# A minibinder against a YCII-related domain protein

The target was a YCII-related domain-containing protein from Gammaproteobacteria.

Target sequence: MKQYAVVAYDYTDAEAIDRRIAHREAHLEGLRQLARQGHFLSGGAILNEEGKMIGSNAHFLFADRQALDAWLATEPYMTGRVWEDVNIREVRLFDPHG

Starting binder: SEEFEKIVAAAKPILEEAARGGRPSRSMTRIVINVIRSYLENNFGGGRRISEEERREKRILELILILLQRILAALEALASR

All structures and changes in binding described here were predicted by computer, not measured in the lab.

## The binder's second helix and its neighbours

The first mutant combined Ser27→Asn and Ser38→Gln. Ser27 had rested against the target's Val86 and hydrogen-bonded to its backbone, while Ser38 had bonded to the target's Gln66. Predicted affinity was far lower. Asn27 kept the backbone bond and reached the target's Asn87, but Gln38 merely touched Gln66, and the binder's Ser25 and Asn34 lost hydrogen bonds. The longer side chains may have displaced the helix.

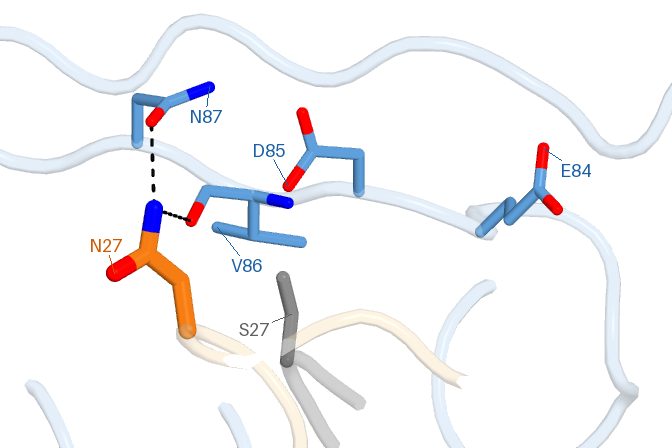
Ser27→Asn beside target residues Glu84 to Asn87, with the old side chain gray, the new one orange and the target's residues blue. Each close-up shows one of several predicted models, with close polar atoms joined by dashes; the text follows the consensus of the predictions, so the two can differ.

Arg26→Tyr, Met28→Trp and Asn34→His came next. Arg26 had no lasting partner, Met28 lay against the target's Ala73 and Met78, and Asn34 hydrogen-bonded to its Asp69. This mutant came out far behind the starting design in the prediction. It could not be placed reliably on the target, so no contacts explained the loss.

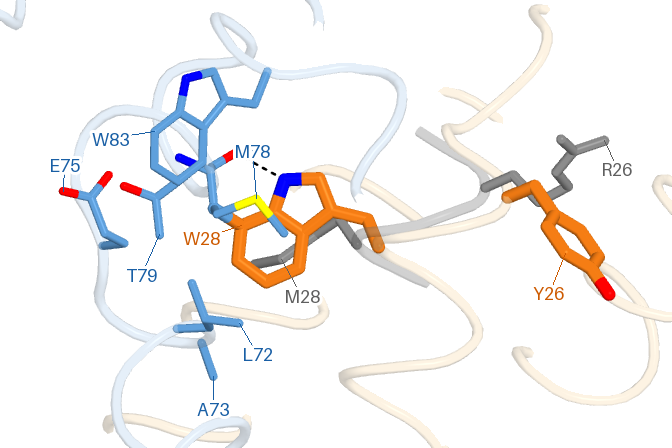
Met28→Trp and Arg26→Tyr near the target's Ala73, Met78 and Thr79.

Pro13→Leu changed a first-helix residue without a steady contact, and the accompanying Ile31→Glu changed one nestled against the target's Asp69, Leu72 and Ala73. Computed binding went down sharply, and the binding mode became uncertain. A carboxylate would plausibly suit neither the nonpolar patch nor the nearby aspartate, although it was not tested alone.

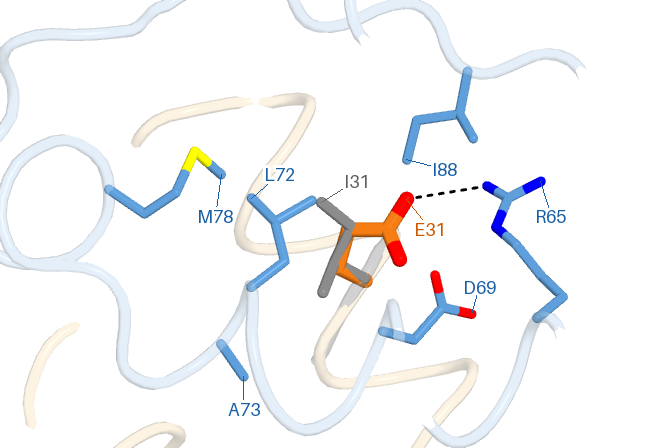
Ile31→Glu among the target's Asp69, Leu72 and Ala73.

Ala10→Tyr, Pro24→Tyr and Val35→Asp were made together. On the target, Ala10 had touched Ala73, Pro24 had grazed Tyr11 and Arg81, and Val35 had leaned on Asp69. The mutant underperformed badly in silico, again with no dependable placement. Crowding by the tyrosines or repulsion between the aspartates could have contributed.

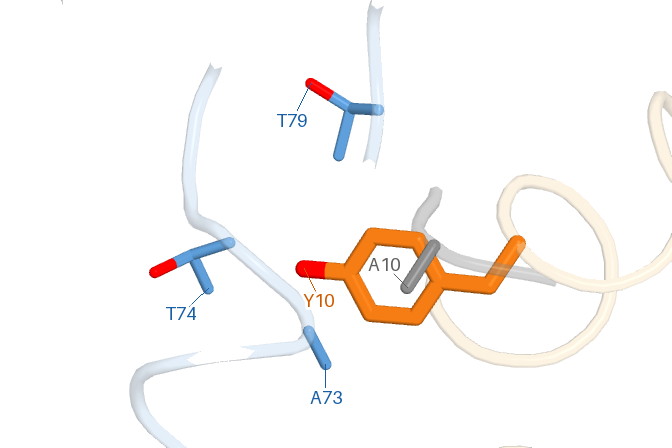
Ala10→Tyr beside the target's Ala73, Thr74 and Thr79.

Met28→Phe and Ser38→Ala altered the methionine lying on the target's Ala73 and Met78 and the serine bonded to its Gln66. Predicted affinity was higher, and this mutant replaced the starting design as the incumbent. Phe28 kept methionine's partners and added the target's Thr79. Ala38 still touched Gln66 without the hydrogen bond, and the binder's Ile31 slipped off Ala73. The flat ring probably covered this largely nonpolar patch better, but neither mutation was isolated.

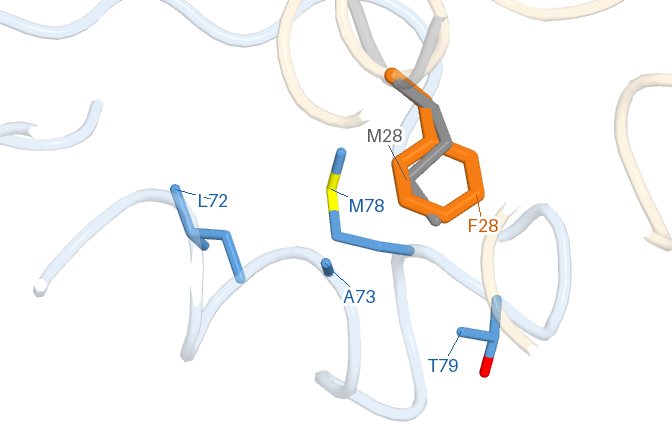
Met28→Phe with the target's Leu72, Ala73, Met78 and Thr79.

## The rim of the interface

Arg23→Ile changed a loop residue that only brushed the target's Tyr11 and Arg81. Computed binding held about level, and the incumbent stayed. Ile23 scarcely reached Arg81, suggesting that neither side chain contributed much.

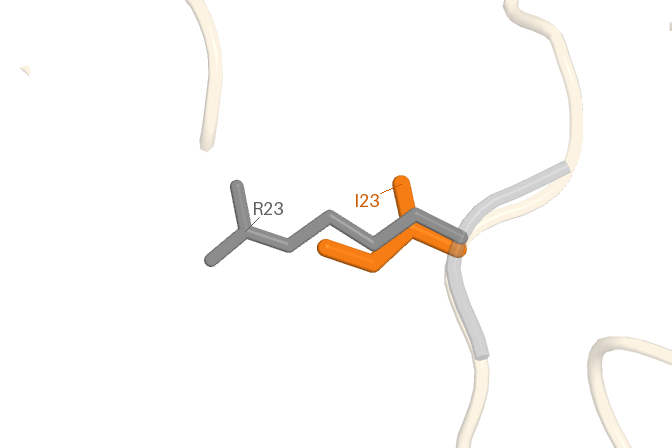
Arg23→Ile, with no target residue close enough to be drawn.

Glu17→Trp replaced a first-helix glutamate that lay against the target's Arg81 and formed a salt bridge with it. Predicted affinity was essentially unchanged, so Glu17 was retained. Tryptophan settled against the target's Tyr11 and Arg81, perhaps making up in surface contact what it lost in charge pairing.

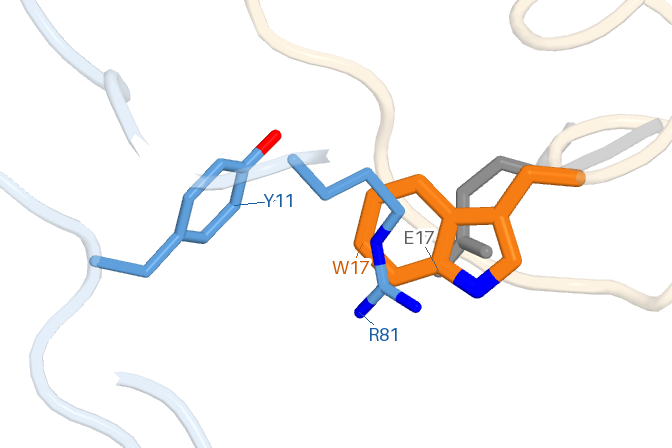
Glu17→Trp next to the target's Tyr11 and Arg81.

Ala10→His enlarged a residue touching the target's Ala73. The mutant roughly tied with the incumbent in silico and was not kept. His10 bonded to the Ala73 backbone and reached the target's Thr74, while binder residues 23, 26 and 27 gained polar contacts. However, Glu17 lost its salt bridge and Ser25 its bond to the target's Tyr11, so gains and losses may have cancelled.

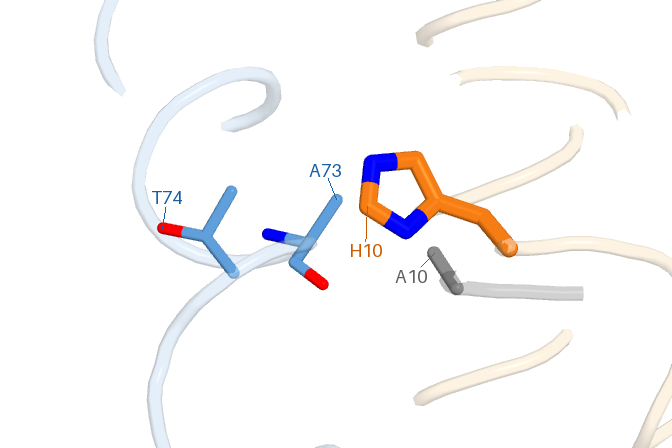
Ala10→His beside the target's Ala73 and Thr74.

Ala38→His changed the residue resting on the target's Gln66. Computed binding hardly moved, and alanine remained. Histidine restored a hydrogen bond to Gln66, apparently to little benefit. Exposed hydrogen bonds often add little because water can satisfy the same groups.

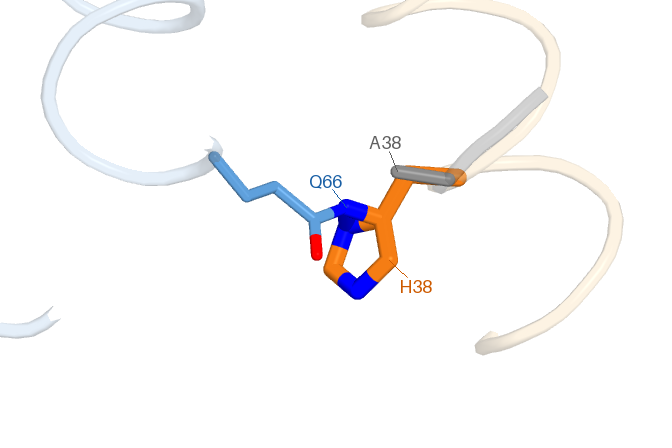
Ala38→His next to the target's Gln66.

## The helices around the contact surface

Thr29→Ile altered a second-helix residue with no persistent target contact. The mutant outperformed the incumbent in silico and took its place. Ile29 had no steady partner on the target either, but the binder's Ile31 regained the target's Ala73. The effect was presumably indirect: isoleucine favors helices more than threonine does and may have steadied this one.

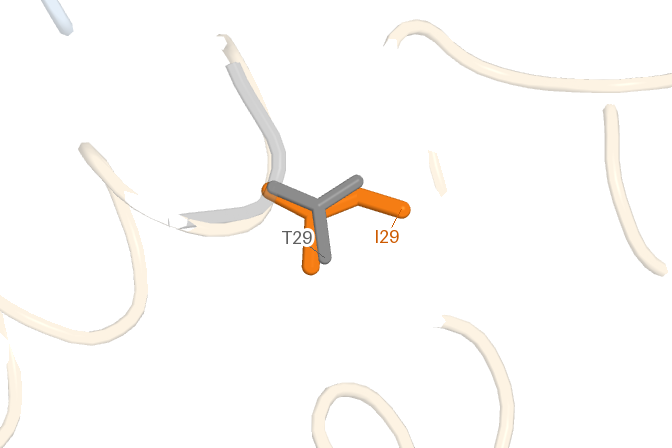
Thr29→Ile, with no target residue near enough to show.

Pro13→Ile was combined with Ile60→Thr and Leu78→Ala. Pro13 had only skimmed the target's Thr79, and the other two, in the binder's third helix, had no steady target contact. This mutant came out ahead in the prediction, and all three mutations were carried forward. Ile13 now sat against Thr79, while Thr60 and Ala78 stayed out of the interface. Closer packing and removal of a proline from a helix were plausible causes, though the credit could not be divided.

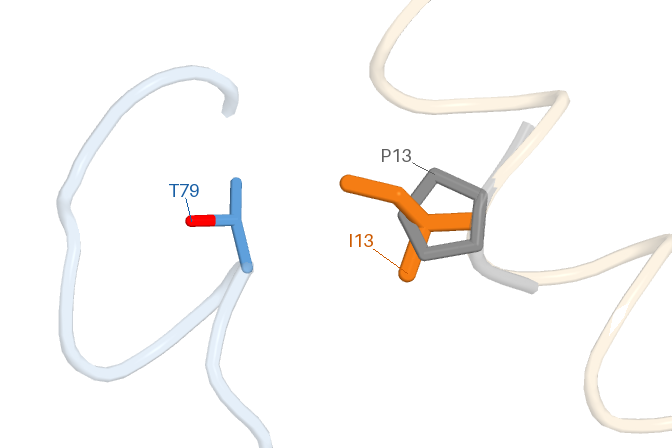
Pro13→Ile beside the target's Thr79.

## Around the target's Arg81 and Asp69

Glu17→Asp and Asn34→Tyr altered the salt-bridge partner of the target's Arg81 and the hydrogen-bond partner of its Asp69. Predicted affinity was lower than the incumbent's. Asp17 preserved the salt bridge, whereas Tyr34 hardly met Asp69. The lost hydrogen bond was the likelier cause, since asparagine's compact amide is a good donor to a carboxylate.

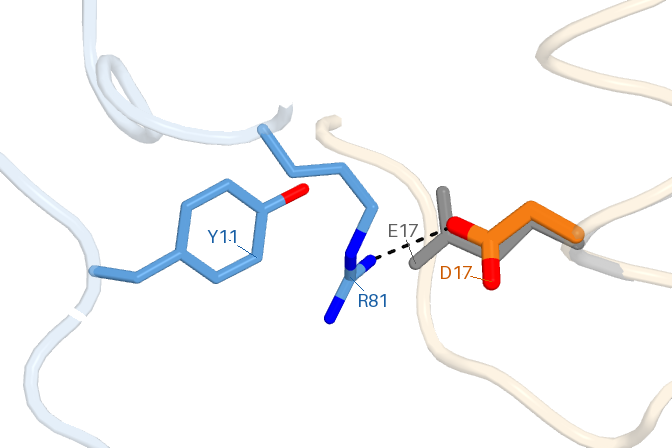
Glu17→Asp near the target's Tyr11 and Arg81.

Glu17→Tyr and Val35→Arg changed that same glutamate and the valine leaning on the target's Asp69. Computed binding went down steeply. Tyr17 touched the target's Arg81 without pairing its charge, and the binder's Arg20 came close to that like charge. Arg35 lay on the target's Ala70 and Ala73 instead of pairing with Asp69. Because Trp17 had been tolerated earlier, suspicion fell more on the long, charged Arg35.

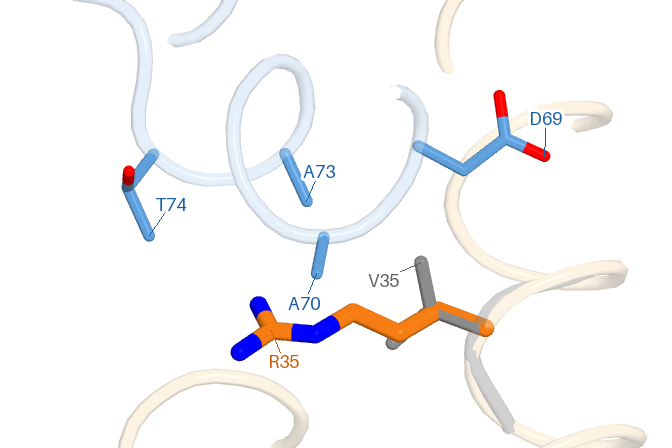
Val35→Arg with the target's Asp69, Ala70, Ala73 and Thr74.

## The binder's loop and the target's Met78 patch

Ser25→Gly, Phe28→Ala and Leu63→Phe were introduced together. Ser25 had hydrogen-bonded to the target's Tyr11 and to its Glu84 backbone, Phe28 had covered its Ala73, Met78 and Thr79, and Leu63 had no regular target partner. The mutant fell far behind in the prediction. Gly25 kept only its backbone bond to Tyr11, Ala28 scarcely reached Met78, and Phe63 remained outside the interface. Removing the ring probably left the patch poorly filled.

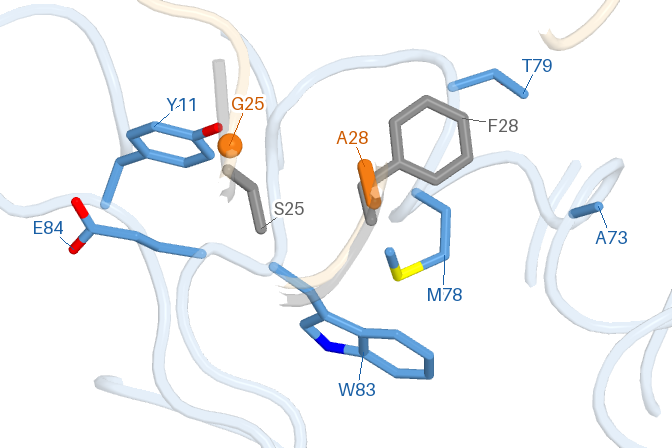
Ser25→Gly and Phe28→Ala near the target's Tyr11, Ala73, Met78, Thr79 and Glu84.

Phe28→Ile, on its own, replaced the ring spanning the target's Ala73, Met78 and Thr79. Predicted affinity was much lower. Ile28 held only Met78, and the binder's Ile31 shifted from the target's Ala73 toward its Met78 and Val86. Hydrophobicity alone seemed insufficient: the branched side chain apparently lacked the reach of phenylalanine or methionine.

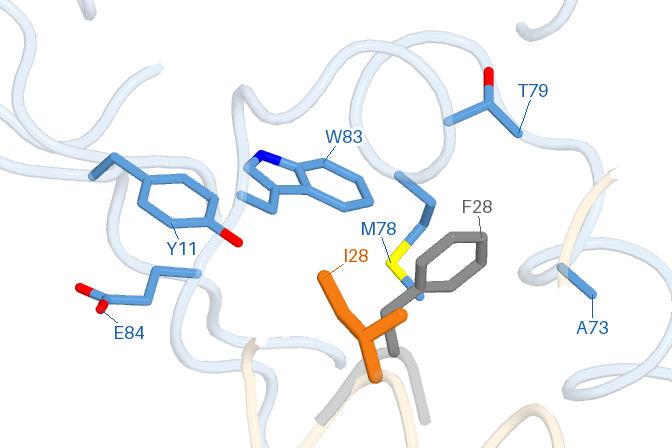
Phe28→Ile among the target's Ala73, Met78, Thr79 and Trp83.

Glu17→Tyr was then paired with Ser25→Asn, changing the salt-bridge partner of the target's Arg81 and the serine bonded to its Tyr11 and Glu84. The pair underperformed in silico. Yet Tyr17 hydrogen-bonded to Arg81, and Asn25 bonded to Tyr11 and the target's backbone at Trp83 and Glu84. Apart from the lost salt bridge, which Trp17 had managed without, the contacts offered no clear explanation.

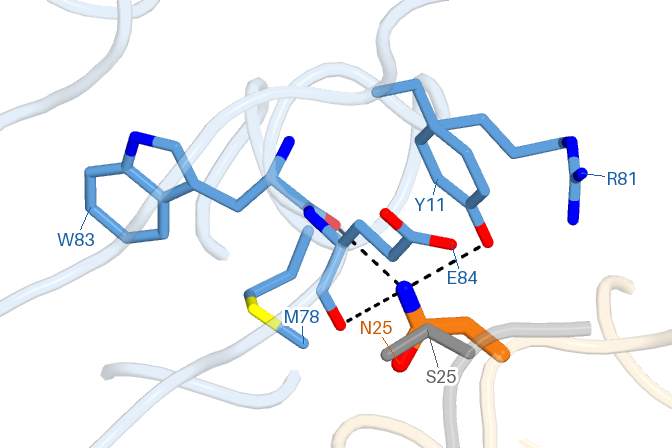
Ser25→Asn beside the target's Tyr11, Trp83 and Glu84.

Pro24→Trp replaced a loop proline in glancing contact with the target's Tyr11 and Arg81. Computed binding went down by a wide margin. Trp24 lay against the target's Thr79 and Arg81, and hydrogen bonds appeared elsewhere, but the binder's Glu17 lost its hold on Arg81. The bulky ring may have displaced Glu17, or the loop may have needed proline's rigidity. Either would fit the earlier mutant containing Tyr24.

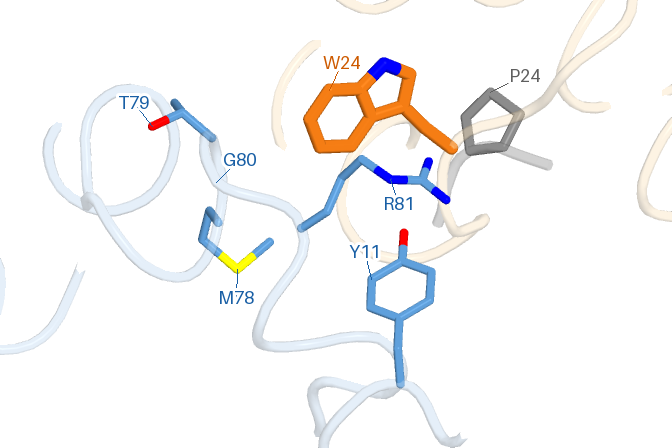
Pro24→Trp near the target's Tyr11, Thr79 and Arg81.

## The interface as a whole

The best design was the last incumbent, carrying Pro13→Ile, Met28→Phe, Thr29→Ile, Ser38→Ala, Ile60→Thr and Leu78→Ala. Its predicted affinity was far higher than the starting design's, and its interface was modelled with confidence.

Final binder: SEEFEKIVAAAKIILEEAARGGRPSRSFIRIVINVIRAYLENNFGGGRRISEEERREKRTLELILILLQRILAALEAAASR

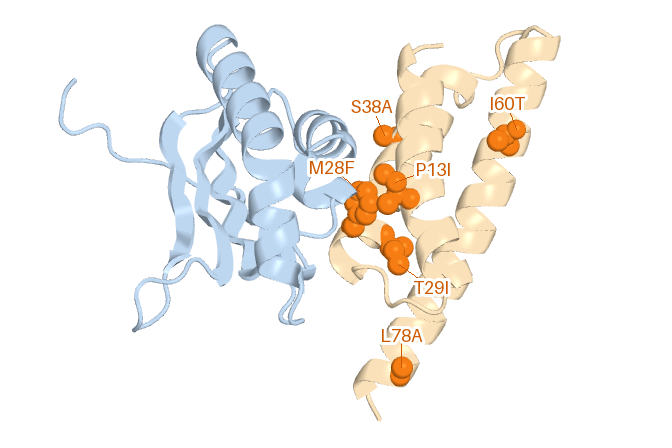
The final complex, with the target pale blue, the binder pale orange and side chains that differ from the start as orange spheres.

The predictions favored a nonpolar centre on the binder: Phe28 across the target's Ala73, Met78 and Thr79, Ile31 against its Asp69, Leu72 and Ala73, and Ile13 and a compact Val35 alongside, with Ile29 apparently helping indirectly. Around this, they favored short polar side chains, with Ser25 and Ser27 bonding to the target's backbone at Glu84 and Val86, and Asn34 to its Asp69. Position 17 could meet the target's Arg81 with either glutamate or tryptophan, and binder positions 10, 23 and 38 tolerated some change without gain.

The clearest things to avoid were isoleucine at binder position 28 and tryptophan at 24. Combined mutants also cautioned, less directly, against alanine or tryptophan at 28, charges at 31 and 35, rings at 34 and larger replacements for Ser25 and Ser27. Extra hydrogen bonds alone did not ensure higher predicted affinity.